The target, an FHA domain-containing protein from a Verrucomicrobiales bacterium, had this sequence: MRSRMGIQISYQFKGRWKIRQFGDNQVVIGRPNSQSSVDIDLSPDTTVSRLHARIWSDKGQFWVEDLDSRYGTTVNGGKLVGRTKVSNQDTIVIGETTVKVDDLPANE

The starting binder, a nanobody of 116 residues, had this one: QVQLQESGGGLVQAGGSLRLSCVASGRIDSSTIMVWFRQAPGKERKFVAAIDDGYPDYAESVKGRFTISRDNAKNTVHLQMNSLKPEDTAVYYCHSLNYAPWKHYWGKGTQVTVSS

Folding the sequences together gives this model.
Amino acid sequence: MRSRMGIQISYQFKGRWKIRQFGDNQVVIGRPNSQSSVDIDLSPDTTVSRLHARIWSDKGQFWVEDLDSRYGTTVNGGKLVGRTKVSNQDTIVIGETTVKVDDLPANE
Amino acid sequence: QVQLQESGGGLVQAGGSLRLSCVASGRIDSSTIMVWFRQAPGKERKFVAAIDDGYPDYAESVKGRFTISRDNAKNTVHLQMNSLKPEDTAVYYCHSLNYAPWKHYWGKGTQVTVSS
Repeated sequence: MRSRMGIQISYQFKGRWKIRQFGDNQVVIGRPNSQSSVDIDLSPDTTVSRLHARIWSDKGQFWVEDLDSRYGTTVNGGKLVGRTKVSNQDTIVIGETTVKVDDLPANE
Repeated sequence: QVQLQESGGGLVQAGGSLRLSCVASGRIDSSTIMVWFRQAPGKERKFVAAIDDGYPDYAESVKGRFTISRDNAKNTVHLQMNSLKPEDTAVYYCHSLNYAPWKHYWGKGTQVTVSS
């Protein structure tokens, strides 16, 4: 039985927010092609790399890591180098797409 | 802060319809995304539908069957559920996301049971 809350990812690119949920503790984000896969496809945003960033939860703490993307990842306007801790109060920008992370309540 | 109250759940035969409502205690405006999630027994909570201003989005499993709508003047969001299937049986949760500033709230849920 999973003992951790799932991950809610909300993202917006030039218009409207989309919401996704994940039961696993890691979410890979990018713009895939026939040779790569991601958990969240940000294809409308052409500044997003094929494998751009990942977000995961470890012991109740969210992390974000840039995966050596072409145009980078920012957290609260600052360019991300490697990985950092984030909460739902932080704003993540992947390419030009705004991303927010939240806990999903668990069935306990 | 916002409190959310769902209503409209119940027991319905497969193929039937239900309309869920969610009333917010606080103002819903253009910076508020209203969302429905659902949770079946023993399963994780899953996205059903969202509406950002006038722009809805749906999980693939409900497209064409469910319609989300909102009435900001009444602080209310609705989920019209048609062609219901036993797989739609779940507690349905209203969820709001304010993105300026980023804050989120959950309702207590309303049970929907679809019998075959």

The site lay on the target's β-strands and neighboring loops. The nanobody's CDRs and part of its framework met the target strand running from Arg16 to Gln21, including hydrophobic Trp17 and Ile19, and reached across to the target's Asn88, Lys100, Asp102, Leu104 and Pro105. Residues are numbered sequentially along each chain, not by an antibody scheme. Every complex described here was modeled, and every outcome is a prediction from those models, not a measurement. Each variant was compared with the parent sequence, meaning the best design up to that point.

The first variant was I33L, in CDR1, where the binder's Ile33 rested against the target's Trp17. It scored below the parent sequence. Leu33 only grazed Trp17, and other contacts went too: the binder's Leu97 left the target's Ile19, and its Phe37 and Trp106 left the target's Leu104. Leucine is as hydrophobic as isoleucine but branches one carbon farther out, so shape was probably what mattered.

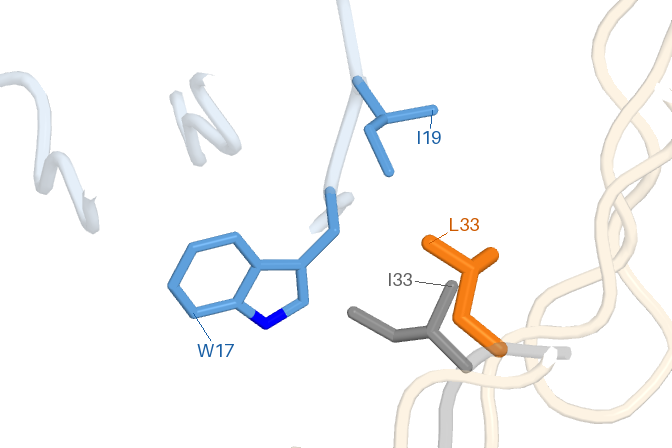
The I33L change beside the target's Trp17 and Ile19, with the old side chain gray, the new one orange and target residues blue. Here and below, any dashes link polar atoms that lie close in one sampled model; only those that persist from model to model count as bonds in the text.

Next came D57Y+Y99V+W102Q. The binder's Asp57, in CDR2, only brushed the target's Lys18. In CDR3, Tyr99 lay against the target's Trp17, while Trp102 packed against the target's Ser10, Trp17, Asn88 and Lys100 and hydrogen-bonded to its Asp102. The variant scored far below the parent sequence, and no reliable complex emerged. Losing the broad tryptophan ring was a plausible cause, but the three changes could not be separated.

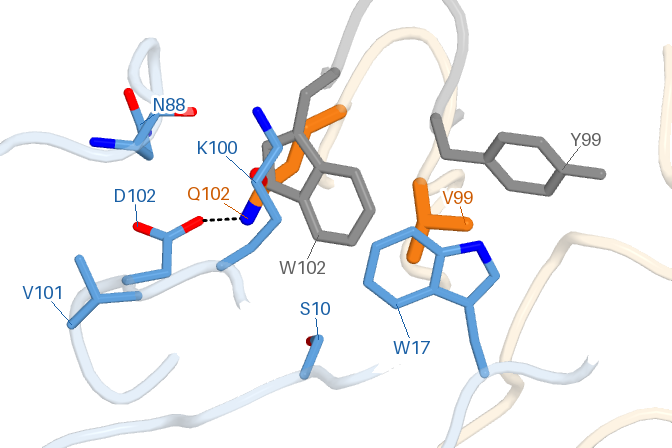
W102Q and Y99V, with the target's Ser10, Trp17, Asn88, Lys100 and Asp102.

D57Q altered only the binder's Asp57, with its glancing contact on the target's Lys18. This variant fell far below the parent sequence and could not be placed on the target with confidence. So light a contact did not explain the result. The negative charge may have mattered, since the target strand carried Arg16, Lys18 and Arg20, and glutamine is neutral as well as longer.

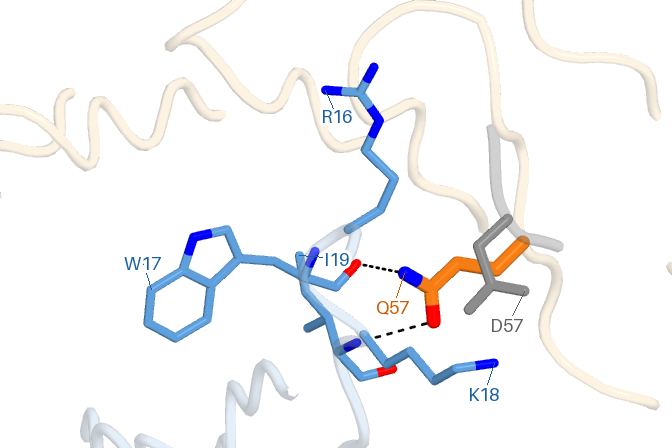
D57Q near the target's Arg16, Trp17, Lys18 and Ile19.

W102G removed the binder side chain that spanned the target's Ser10, Trp17, Asn88, Lys100 and Asp102. The score was far below that of the parent sequence, with no dependable binding mode. Here the tryptophan was tested alone. Its indole offers both a wide packing surface and a hydrogen-bond donor, and glycine, which offers neither, may also have loosened CDR3.

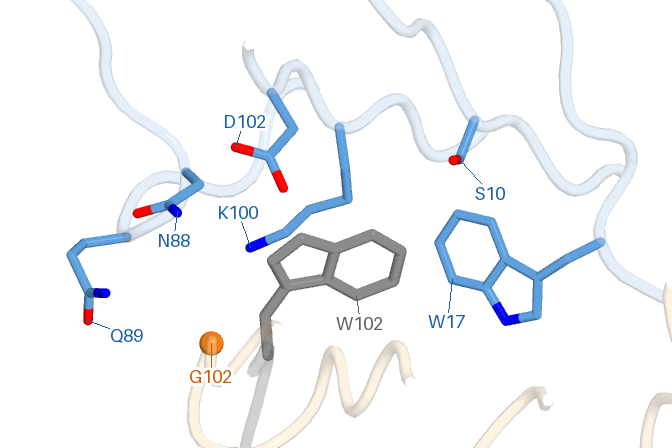
W102G, facing the target's Ser10, Trp17, Asn88, Lys100 and Asp102.

D52E+Y55N+D57N lay entirely in CDR2. The binder's Asp52 packed against the target's Arg16 and Trp17 and hydrogen-bonded to the Trp17 backbone, Tyr55 leaned on the target's Arg16, and Asp57 skimmed its Lys18. Together these changes scored far below the parent sequence, leaving the pose uncertain. A longer side chain at 52, a lost ring at 55 and a lost charge at 57 could each have contributed.

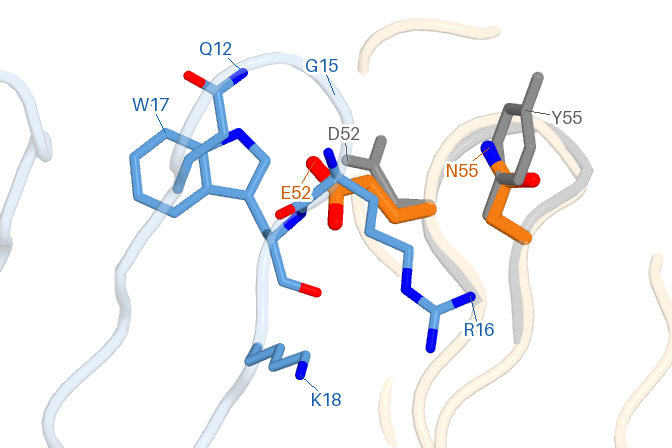
D52E and Y55N, laid onto the earlier design's pose, near the target's Gly15, Arg16, Trp17 and Lys18.

Y99T replaced the CDR3 tyrosine that lay against the target's Trp17. It scored above the parent sequence and took over that role. Thr99 still packed against Trp17, so the contacts offered no clear reason for the gain. Perhaps a compact side chain fitted more easily beside a tryptophan that the binder's Ile33 and Trp102 also touched.

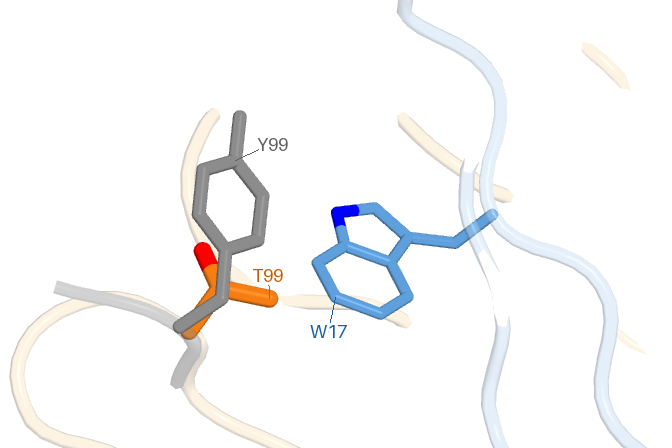
Y99T beside the target's Trp17.

On that background came H104N, in CDR3. In the new parent's model, the binder's His104 packed against the target's Asp102 and hydrogen-bonded to it. The variant came out above the parent sequence, and the change was carried forward with Thr99. Asn104 kept the hydrogen bond without the packing. The binder's Phe37 gained contact with the target's Gln8, while its Trp102 lost contact with the target's Asn88. An amide can donate a hydrogen bond much as histidine can, which probably made the exchange tolerable, though the source of the gain was unclear.

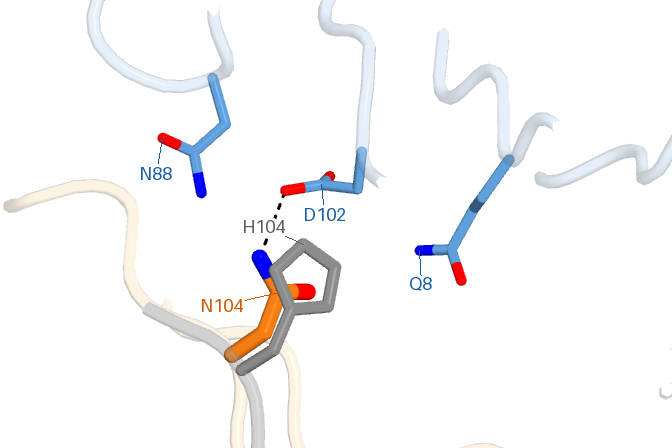
H104N with the target's Gln8, Asn88 and Asp102.

A50V enlarged a CDR2 residue that only just reached the target's Ile19. It scored about level with the parent sequence, so Ala50 stayed. Val50 did pack against Ile19, but the binder's Leu97 lost its own contact there. One hydrophobic contact seemed simply to have replaced another.

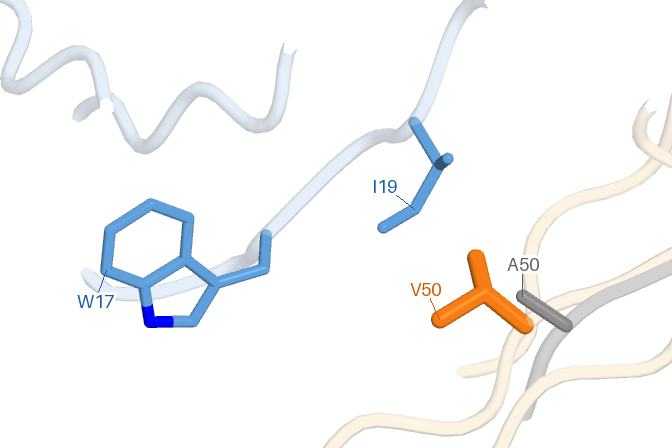
A50V near the target's Trp17 and Ile19.

Then came D52S+D53N+N104H. At this stage the binder's Asp52 hydrogen-bonded to the backbone of the target's Trp17, its Asp53 had no consistent partner, and its Asn104 hydrogen-bonded to the target's Asp102. This variant scored above the parent sequence and replaced it. Ser52 kept the backbone bond and also packed against Trp17, Asn53 bonded to the backbone of the target's Gly15, and the restored His104 both bonded to and packed against Asp102.

The pose shifted as well. The binder's Asp57 gained a hydrogen bond to the backbone of the target's Ile19, and its Arg45 gained a backbone hydrogen bond with the target's Gln21. The binder's Phe37 moved from the target's Leu104 to Pro105, while its Lys46 and His95 lost their contacts with the target's Gln21 and Gln8, respectively. Small, neutral polar residues may have helped CDR2 settle along the target's backbone, but no single change could be credited.

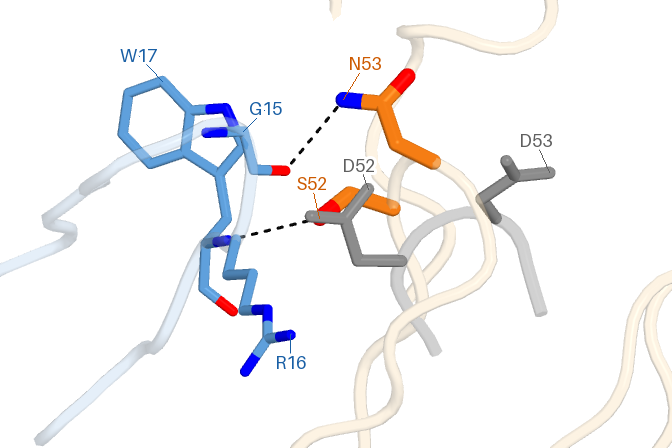
D52S and D53N along the target's Gly15, Arg16 and Trp17.

D57T was made in this new setting, where the binder's Asp57 packed against the target's Lys18, bonded to the Ile19 backbone and formed a salt bridge with Arg20. The variant scored far below the parent sequence. Thr57 kept only the Lys18 packing, and the binder's Ser52 lost its bond to the target's Trp17 backbone. Threonine cannot form a salt bridge, and the damage appeared to spread along CDR2.

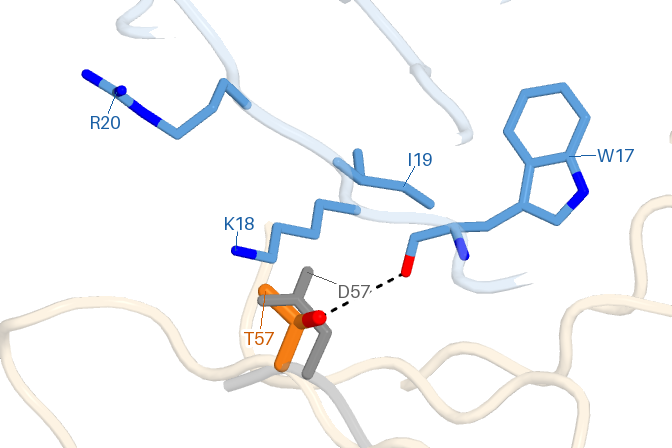
D57T opposite the target's Trp17, Lys18, Ile19 and Arg20.

N53Q+D57T+L97F combined that substitution with changes to the binder's Asn53, which bonded to the target's Gly15 backbone, and Leu97, which lightly touched the target's Ser10. It too landed far below the parent sequence, this time without a trustworthy pose. D57T had been very costly alone, so little could be learned about Gln53 or Phe97.

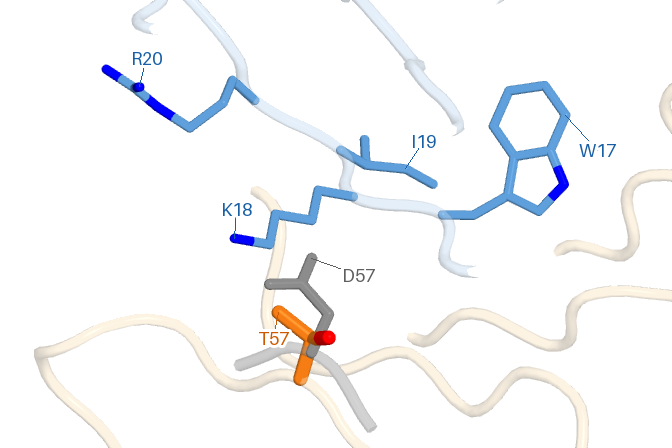
D57T in the combined variant, with the target's Trp17, Lys18, Ile19 and Arg20.

N53Y+Y55W+D57E enlarged three CDR2 residues: Asn53, bonded to the target's Gly15 backbone; Tyr55, resting on its Arg16; and Asp57, engaging its Lys18, Ile19 and Arg20. The result was a score far below the parent sequence. Tyr53 hardly reached Gly15, Trp55 still lay on Arg16, and Glu57 retained only the Lys18 packing. The larger side chains had given up the polar contacts at 53 and 57, which probably accounted for the drop.

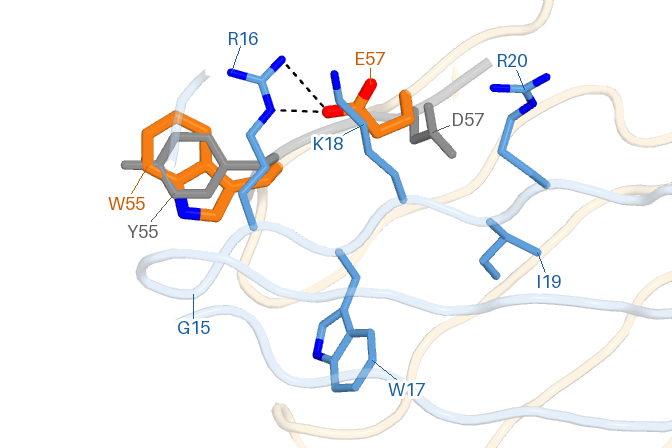
D57E and Y55W along the target strand from Gly15 to Arg20.

N53H+Y55W+H104F left the binder's Asp57 in place. It changed the residues that met the target's Gly15 and Arg16, along with the histidine that packed against and bonded to the target's Asp102. The variant scored far below the parent sequence, and its placement on the target was unresolved. Phenylalanine cannot donate a side-chain hydrogen bond to a carboxylate, though the CDR2 changes may have been equally responsible.

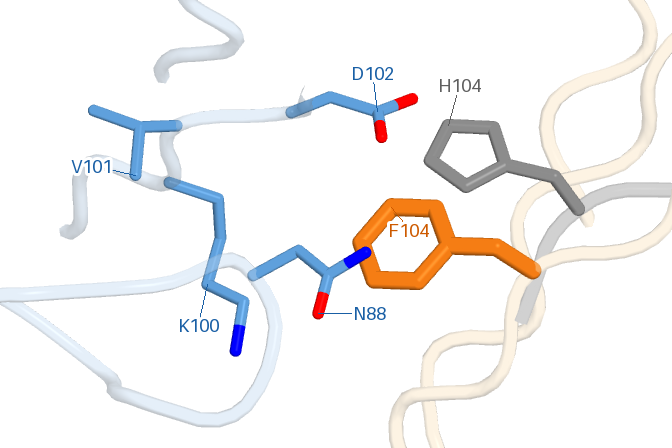
H104F near the target's Asn88, Lys100, Val101 and Asp102.

D57E, taken alone, added one methylene to the binder's aspartate that engaged the target's Lys18, Ile19 and Arg20. It scored below the parent sequence, though by less than D57T had. Glu57 packed against Lys18 but made neither the Ile19 backbone bond nor the Arg20 salt bridge, and the binder's Ser52 again lost its bond to the target's Trp17. Keeping the charge may have softened the loss, but the position seemed to need aspartate's short reach as well.

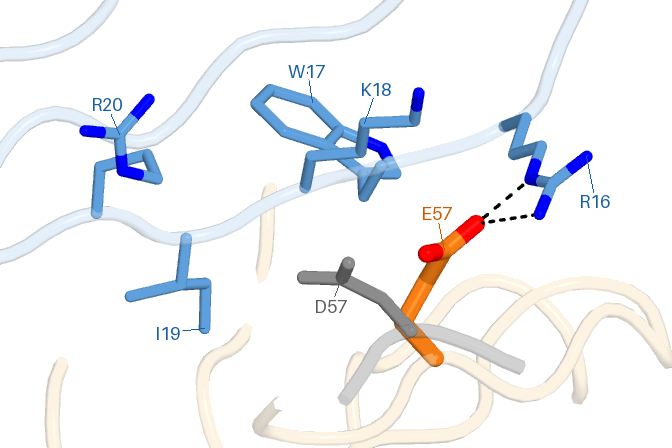
D57E beside the target's Arg16, Trp17, Lys18, Ile19 and Arg20.

S52D+Y55F+D57Q changed the binder's Ser52, which packed against the target's Trp17 and bonded to its backbone, together with Tyr55 on the target's Arg16 and Asp57 on its Lys18, Ile19 and Arg20. This combination scored far below the parent sequence. Asp52 kept the backbone bond but not the packing, and Phe55 stayed on Arg16. Gln57 held the Lys18 and Ile19 contacts without the salt bridge. The binder's Asn53 also let go of the target's Gly15, its Val35 left the target's Ile19, and its Phe37 slipped from the target's Pro105 back to Leu104. The missing charge at 57 fitted the earlier results, although it was not isolated here.

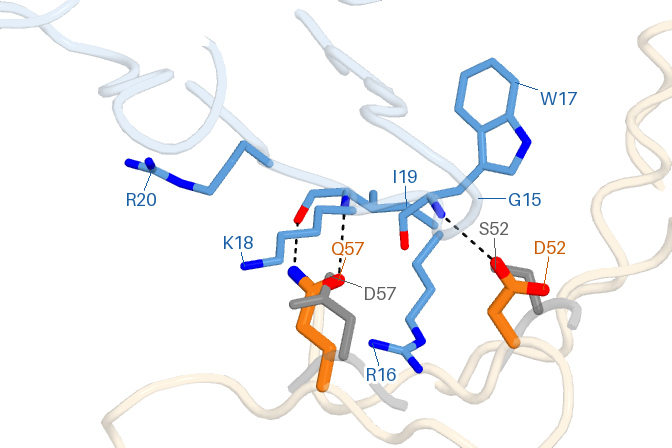
D57Q and S52D against the target strand from Gly15 to Arg20.

I33F+W102N+H104K replaced the binder's Ile33, on the target's Trp17; its Trp102, spanning the target's Ser10, Trp17, Asn88, Lys100 and Asp102; and its His104, on that same aspartate. The variant scored far below the parent sequence and yielded no convincing complex. Losing the tryptophan might have been enough, given W102G, so the effects of Phe33 and Lys104 remained unknown.

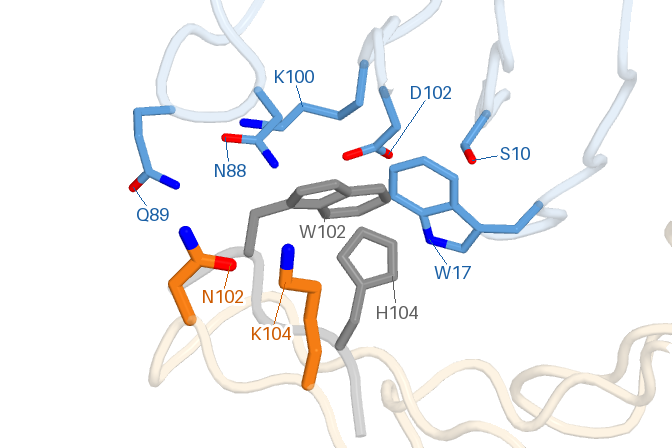
W102N and H104K, laid onto the earlier design's pose, with the target's Ser10, Trp17, Asn88, Lys100 and Asp102.

The best design overall therefore carried D52S+D53N+Y99T, with position 104 back at its original histidine. It scored far above the starting nanobody, and its interface was predicted with confidence.

Its sequence was: QVQLQESGGGLVQAGGSLRLSCVASGRIDSSTIMVWFRQAPGKERKFVAAISNGYPDYAESVKGRFTISRDNAKNTVHLQMNSLKPEDTAVYYCHSLNTAPWKHYWGKGTQVTVSS

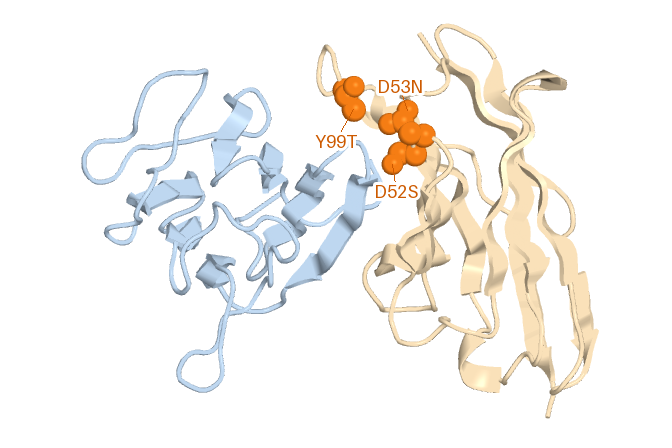
The whole final complex, with the target pale blue, the binder pale orange and the side chains that differ from the start shown as orange spheres.

Taken together, the predictions favored a binder that followed the target's Gly15 to Gln21 stretch with short polar side chains and enclosed its Trp17 with well-fitted packing. The clearest preferences were aspartate at binder position 57, where charge and length both appeared to count, and tryptophan at 102. Around the target's Trp17, isoleucine was preferred to leucine at binder position 33, and threonine to tyrosine at 99. Ser52 and Asn53 bonded to the target's backbone, though they were favored only as part of a combination. Every leading design had tyrosine at 55, against the target's Arg16, and a hydrogen-bond donor at 104, either histidine or asparagine. The binder's Val35 and Phe47 covered the target's Ile19, and its Phe37, Arg45 and Trp106 met the target's Pro105, but none of these was varied. Extra bulk at 50 brought no predicted benefit, and the models argued against neutralizing or lengthening Asp57, shrinking Trp102, or enlarging several CDR2 side chains at once.